Scientist: A tyrosine on a strand, beside a helix lined with hydrophobic side chains, marks this site on a DUF4304 domain-containing protein from unclassified Vulcanisaeta.

The target sequence is: MSNQNLTDKVIQQVTQRLIEWGFTNYHTEEYGREKVLIIEFKEDLALYVSVTCEGNECGVDYAIGDENFTIRPECMNELPSVIELLRKINDEIMRVLGQGQ

The starting minibinder, 92 residues long, is: SMKKELEETLKRTKEFIKTYKEGAKEEEVKGIRELLEMLEKQAEEFYKEVSKLLKRLENGEVSDEEAEKELEEIWKELGSKENIRRRLRRNQ

The predicted pose of the binder on its target:
């Protein structure tokens, strides 16, 4: 029986891809079983990737913005790049989750 | 002037509202589509609050300095109201 923490596996695989894609300004925070990957693009603009897995079932949530999850006017021009990275992250998460239960 | 800054802010916000709406219509990934919809809702609420502030500035009800401070408060209040996102995903 596997006791592997799937949340950690997902976050580890995504961060491995981030490094390959050239995104190194990130860190993680843990809140119980939830792990949040935070990728910083500039002051007051980050991409938040929340992963919570219980057994083989996972919830994934996304947010963009400052610490209050709002988009300041001076950050609006960067949003297309942030959304592009989010699509790549989503693809990787789905790949990892589709590899196994 | 603060009036010019608020007017430019509203113009940019309106453009981003359109962008989020069009992006959400074309987005095939549910999680990303939902994020774009949330961004559009946030931008609409911001537009409404800044529009009210601009009217008060034009009517002389606030000074430029007061309007600048109130704009920052609008940002802070929007963030607090968007905290409902934090719990929606845990229930799925």
């Amino acid at each position: 029986m596997s006791n592997q923490n799937l949340t950690d596996k997902v976050i580890q695989q995504v961060t491995q891809r981030l490094i390959e894609w050239g995104f190194t300004n990130y860190h993680t925070e843990e809140y119980g079983r939830e792990k949040v990957l935070i990728i910083e693009f500039k002051e007051d603009l980050a991409l938040y990737v929340s992963v919570t897995c219980e057994g083989n079932e996972c919830g994934v949530d996304y947010a963009i913005g400052d610490e209050n999850f709002t988009i300041r006017p001076e950050c609006m021009n960067e949003l297309p790049s942030v959304i592009e990275l989010l699509r790549k992250i989503n693809d990787e998460i789905m790949r990892v989750l589709g590899q196994g239960q | 002037s603060m009036k010019k800054e608020l007017e430019e802010t509203l113009k940019r916000t309106k453009e981003f509202i359109k962008t989020y709406k069009e992006g959400a219509k074309e987005e095939e990934v549910k999680g990303i589509r939902e994020l774009l919809e949330m961004l559009e809702k946030q931008a609409e609420e911001f537009y409404k609050e800044v529009s009210k502030l601009l009217k008060r500035l034009e009517n002389g009800e606030v000074s430029d300095e007061e309007a600048e401070k109130e704009l920052e408060e609008i940002w802070k209040e929007l963030g607090s109201k968007e905290n409902i996102r934090r719990r929606l995903r845990r229930n799925q």

How do they meet?

Colleague: All structures here are predictions, and the binding outcomes come from scoring their interfaces, with nothing measured. On binder helix 2, L35 rests against that tyrosine, target Y62, while I32 meets target L86 and R87. Helix 1 lies over target M76 and L79, and helix 3 reaches target D61 and the stretch from T70 to P73.

Scientist: With that design as the reference, what does F16→R do? The phenylalanine rests on target M76.

Colleague: It gives a far better predicted binder, which becomes the reference. R16 still meets M76, but the pose shifts: binder T19 and Y20 also reach M76, and Y20 takes over target I71 from binder W75. Arginine's flexible stem may let helix 1 settle closer.

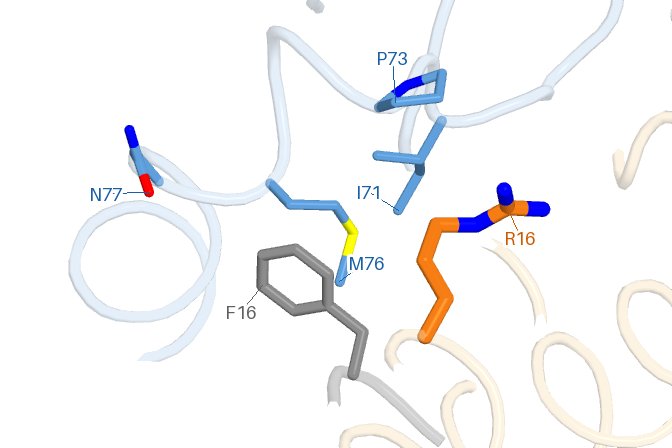
F16→R is shown with the old side chain gray, the new one orange, and target I71, P73, M76 and N77 blue. In every panel, a dashed line is a polar contact in that particular model; the discussion ignores those that don't recur across predictions.

Scientist: And L88→I, on helix 3, where the leucine grazes target E34?

Colleague: That design is far inferior by the score and has no reliable pose. So faint a contact doesn't explain it, though isoleucine's branch near the backbone may disturb the helix.

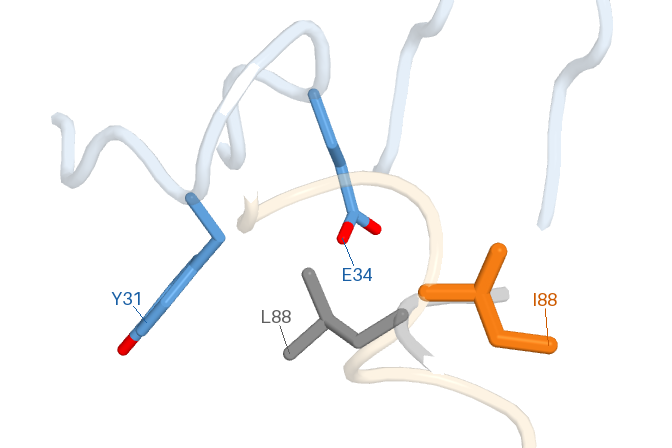
L88→I is laid onto the earlier pose beside target Y31 and E34.

Scientist: Binder G23, on helix 1, has no steady partner. What about G23→Y?

Colleague: The change is predicted to boost binding and is carried forward. The ring lies against target L79 and P80, probably covering hydrophobic surface that glycine leaves open. Binder L36 also gains target I83, while binder L39 moves from target I71 to I64.

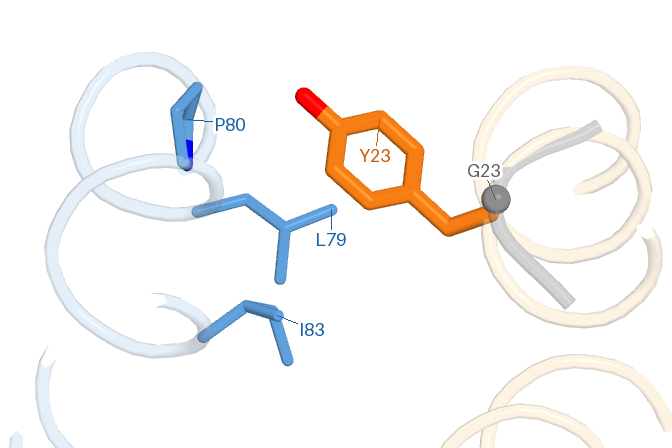
G23→Y appears with target L79, P80 and I83.

Scientist: Suppose that ring over L79 and P80 gives way to aspartate, Y23→D.

Colleague: The result is a far poorer predicted binder, with no dependable placement. A short, charged side chain is probably costly to bury against this nonpolar patch.

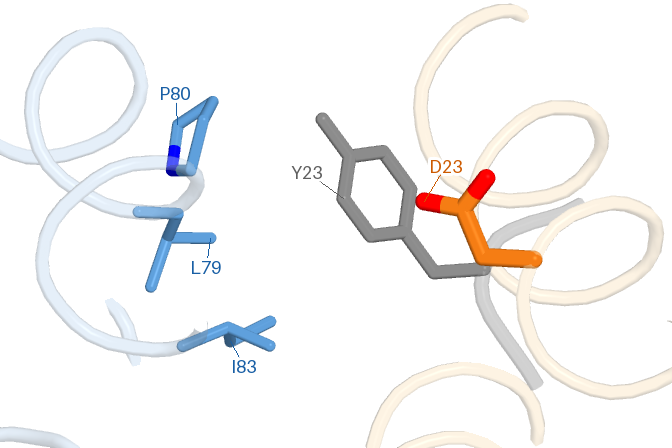
Y23→D is drawn with target L79, P80 and I83.

Scientist: And Y23→F, at the same patch?

Colleague: It is about level by the score, so tyrosine stays. Phenylalanine meets both target L79 and P80, suggesting that the ring matters and the hydroxyl adds little.

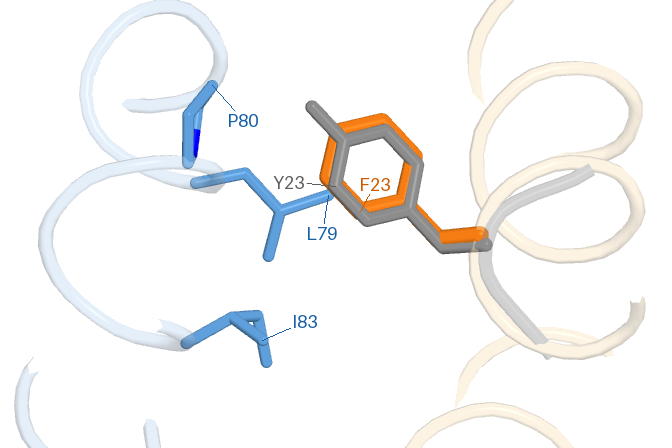
Y23→F is shown beside target L79, P80 and I83.

Scientist: On helix 2, G31 brushes target Y62, and L35 lies across target Y62, A63 and I64. What about G31→A with L35→V?

Colleague: Predicted binding is essentially unchanged, and neither is kept. A31 rests on Y62, while V35 holds Y62 and I64 but misses A63. Binder V29 loses target N90, and binder I32 loses Y62. Gains and losses may cancel.

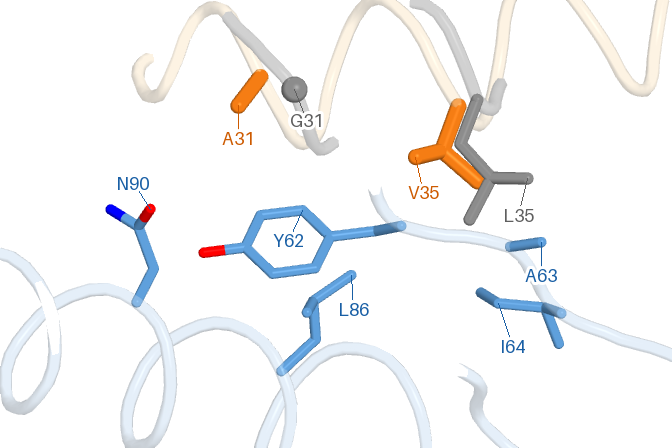
L35→V and G31→A appear with target Y62, A63, I64, L86 and N90.

Scientist: How does R12→D with F46→E fare? Binder R12, on helix 1, skims target P73, and F46, on helix 2, has no steady contact.

Colleague: This design is superior by the score and becomes the reference. D12 sits against P73, and E46 grazes target T70. Binder Q42 gains a hydrogen bond to the backbone of target N68, while binder W75 leaves T70. The target's loop may fit more comfortably, but this design can't divide the credit.

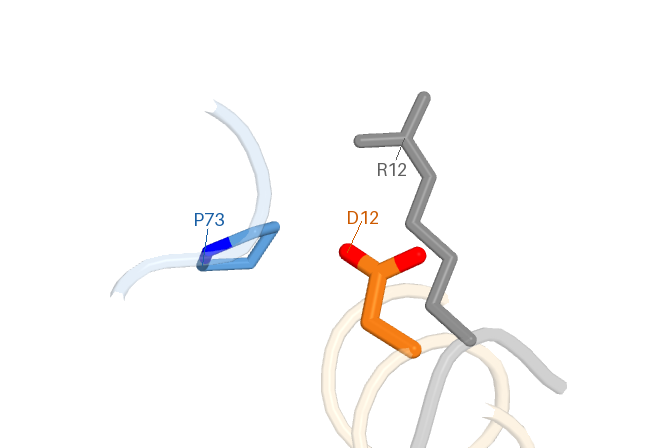
R12→D is shown next to target P73.

Scientist: What of G31→S with G79→L? The first glycine brushes target Y62, and the second, on helix 3, brushes target N68 and F69.

Colleague: Together they are predicted to diminish binding sharply. S31 meets Y62 and the new leucine meets N68, but the pose shifts. Binder R16 loses its hydrogen bond to the backbone of target I71, and binder V29 and L36 leave target N90 and I83. Added bulk may lever the binder out of position.

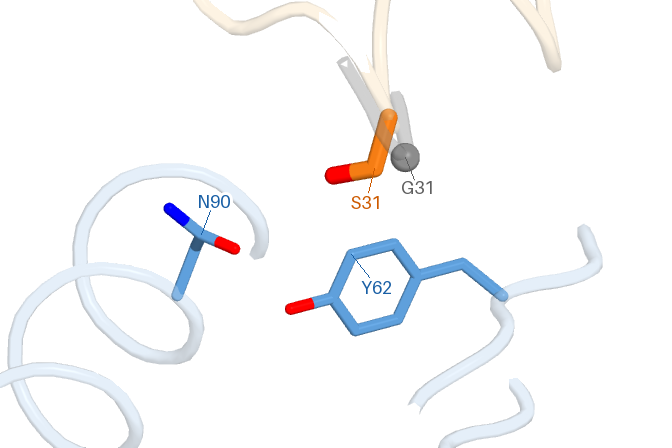
G31→S is drawn with target Y62 and N90.

Scientist: Binder W75, on helix 3, now only skims target N68. What does W75→N do?

Colleague: It makes a comparable predicted binder, and the reference stands. Asparagine skims N68 too, so the large ring seems to contribute little in this pose.

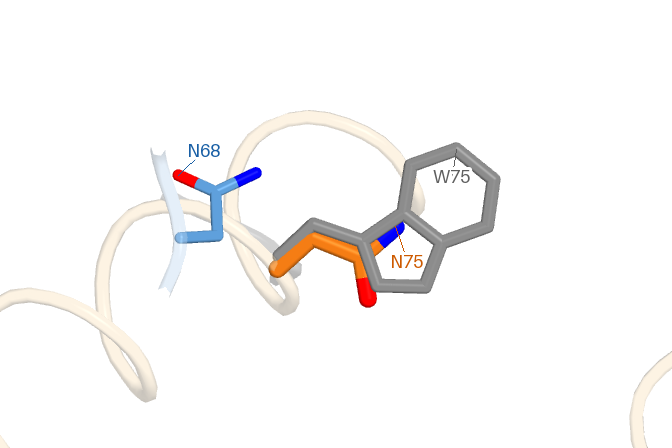
W75→N appears beside target N68.

Scientist: Consider Y23→L with E46→F. The tyrosine covers target L79 and P80, and the glutamate grazes target T70.

Colleague: That pair is inferior by the score. L23 keeps only L79, and F46 has no steady partner. Despite some gains elsewhere, binder Q42 loses its bond to target N68, and binder E82 leaves target F69. Uncovering P80 may contribute, though either change could be responsible.

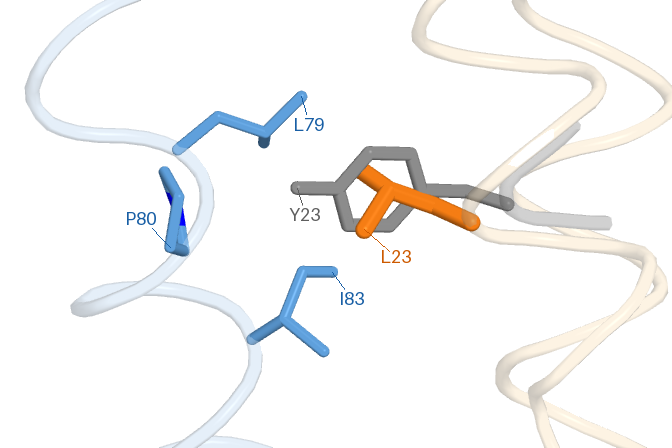
Y23→L is shown with target L79, P80 and I83.

Scientist: What about E27→Y with L35→W? E27, in a binder loop, forms a salt bridge with target R87, and L35 lies on target Y62, A63 and I64.

Colleague: This is a far poorer predicted binder, without a trustworthy pose. Tryptophan may crowd the strand, the salt bridge may be missed, or both.

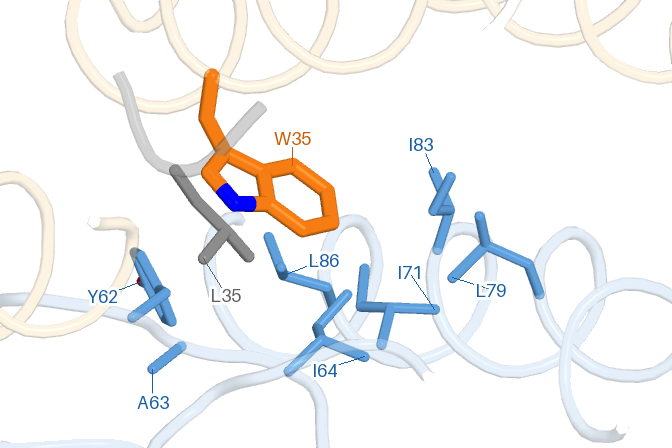
L35→W is drawn with target Y62, A63, I64, I71, L79, I83 and L86.

Scientist: The binder's own R87, on helix 3, makes no steady target contact. And R87→V?

Colleague: The score hardly moves, and arginine stays. Valine finds no partner either, as expected of a position outside the interface.

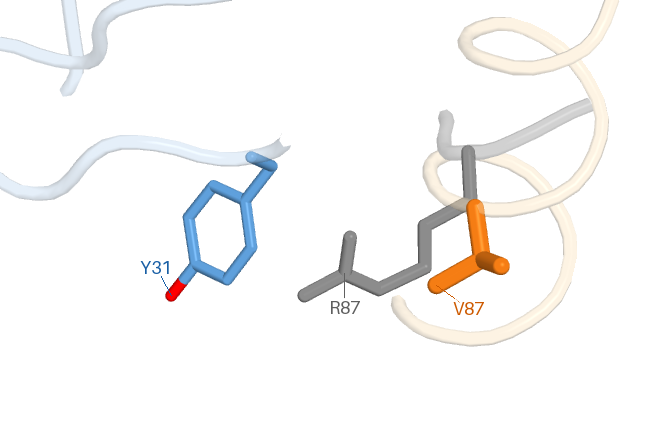
Binder R87→V appears with target Y31.

Scientist: Take I32→W with G79→M. Binder I32 sits among target Y62, I83, L86 and R87, while G79 brushes target N68 and F69.

Colleague: By the score it is far inferior, and no convincing pose emerges. Both changes add bulk where room may be scarce, so either could be the cause.

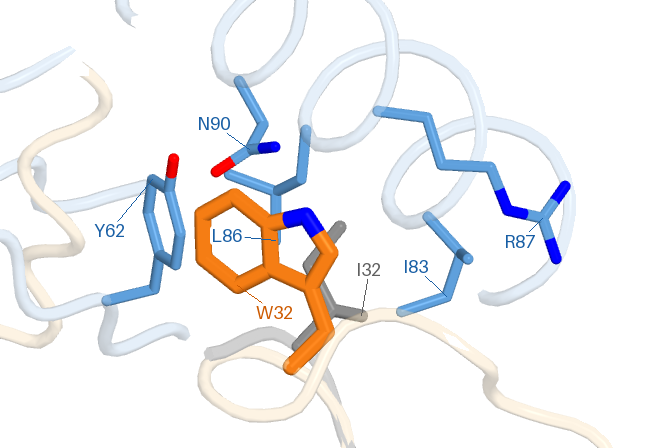
I32→W is laid onto the earlier pose with target Y62, I83, L86, R87 and N90.

Scientist: What does G79→Y do alone, at that light contact with target N68 and F69?

Colleague: It is predicted to diminish binding greatly. Y79 reaches target T70 and binder I84 meets F69, but the pose shifts. Binder D12 leaves target P73, and binder R16 and Q42 lose their bonds to the backbone of target I71 and N68. Glycine probably lets helix 3 lie close to the loop, which fits the leucine and methionine designs too.

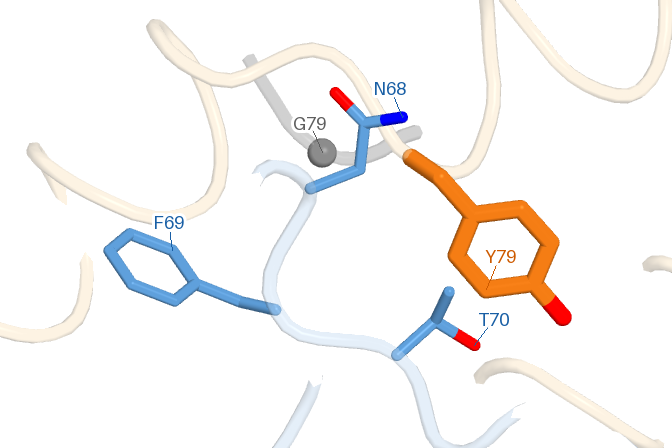
G79→Y is shown beside target N68, F69 and T70.

Scientist: And R16→H with I32→E? Binder R16 hydrogen-bonds to target T70 and the I71 backbone and rests on M76, while I32 sits between the target's Y62 and its helix.

Colleague: They make a far poorer predicted binder that can't be placed reliably. Histidine may lack arginine's reach, and glutamate would bring charge into a largely hydrophobic hollow. Their effects aren't separated here.

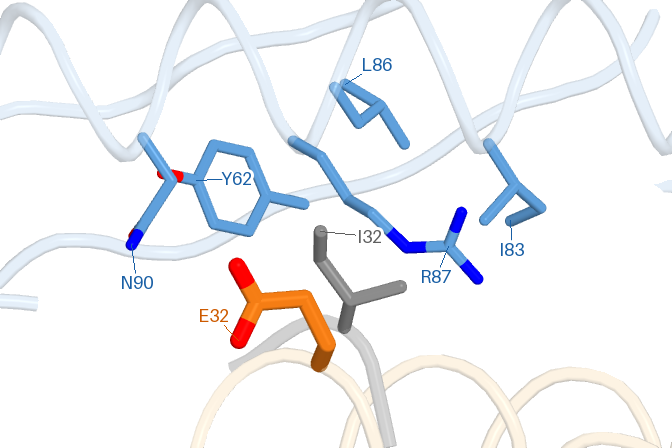
I32→E is laid onto the earlier pose with target Y62, I83, L86, R87 and N90.

Scientist: Binder D12 lies against target P73. How about D12→E?

Colleague: Predicted binding holds steady, so aspartate remains. E12 meets the same proline, and the extra methylene seems to matter little.

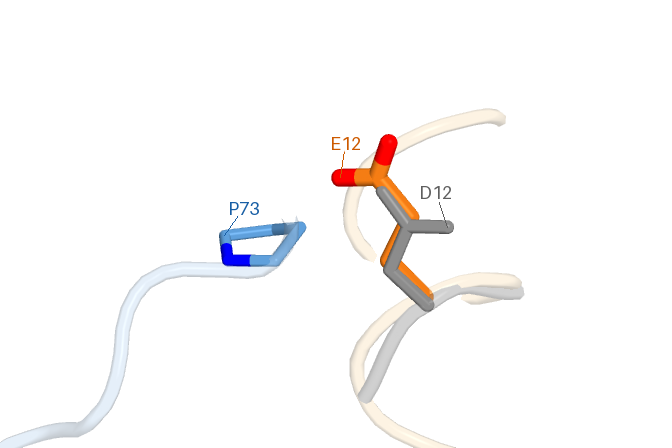
D12→E is drawn next to target P73.

Scientist: What happens with Y23→L by itself, replacing the ring on target L79 and P80?

Colleague: It is a poorer predicted binder. Leucine again reaches L79 without P80, and binder L36, L39 and Q42 lose target I83, I64 and N68, respectively. Since phenylalanine matches tyrosine, a broad ring probably spans this patch better than a branched chain.

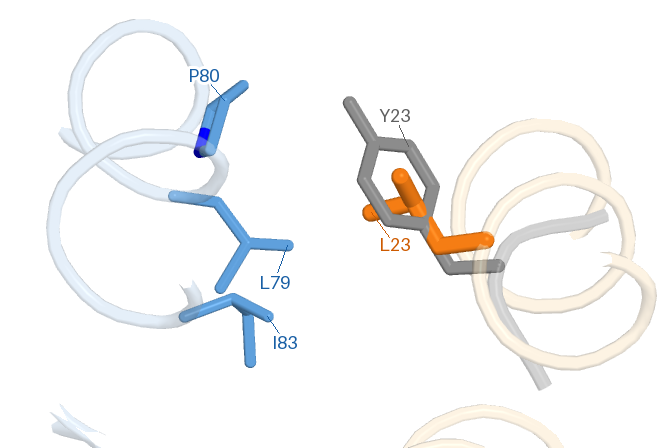
Y23→L appears beside target L79, P80 and I83.

Scientist: And I32→W by itself, where isoleucine meets target Y62, I83, L86 and R87?

Colleague: That design is far inferior by the score, with no credible pose. The change needs no help from position 79 to do this, and the hollow is probably too small for tryptophan.

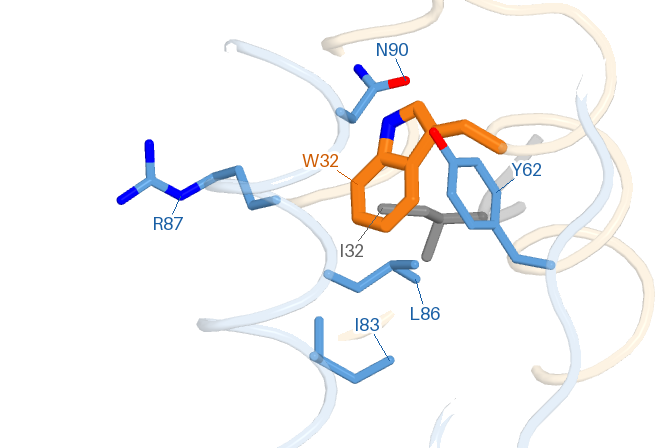
I32→W is overlaid on the earlier pose among target Y62, I83, L86, R87 and N90.

Scientist: Which design is best overall?

Colleague: The one carrying F16→R, G23→Y, R12→D and F46→E. It is a far better predicted binder than the start, and its interface is modelled with confidence.

Its sequence is: SMKKELEETLKDTKERIKTYKEYAKEEEVKGIRELLEMLEKQAEEEYKEVSKLLKRLENGEVSDEEAEKELEEIWKELGSKENIRRRLRRNQ

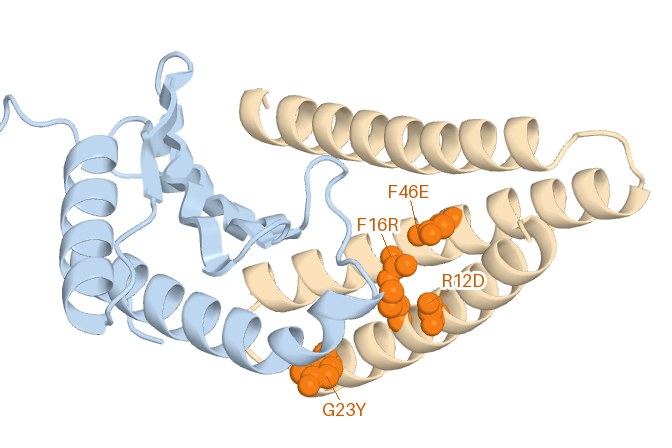
The whole final complex shows the target in pale blue and the binder in pale orange, with side chains that differ from the start as orange spheres.

Scientist: So what does this target want from a binder?

Colleague: On helix 1, the predictions favor arginine at 16, resting on target M76 and hydrogen-bonding to T70 and the I71 backbone. They also favor tyrosine or phenylalanine at 23, across target L79 and P80. On helix 2, they favor medium-sized hydrophobic side chains: I32 between target Y62 and the helix, and L35 on the strand, with valine tolerated there alongside A31. Acidic residues at 12 and 46 are favored as a pair.

Polar contacts surround this core in the model, though none is tested alone. Binder Q42 bonds to the target loop's backbone, and binder E27, R89 and R90 form salt bridges with target R87, D61 and E34. Binder positions 75 and 87 each tolerate the one change tried.

The predictions argue against aspartate or leucine at binder position 23, tryptophan at 32, isoleucine at 88 and bulk in place of G79. Histidine at 16, glutamate at 32, tyrosine at 27, serine at 31 and tryptophan at 35 are also suspect, but only on the evidence of paired changes.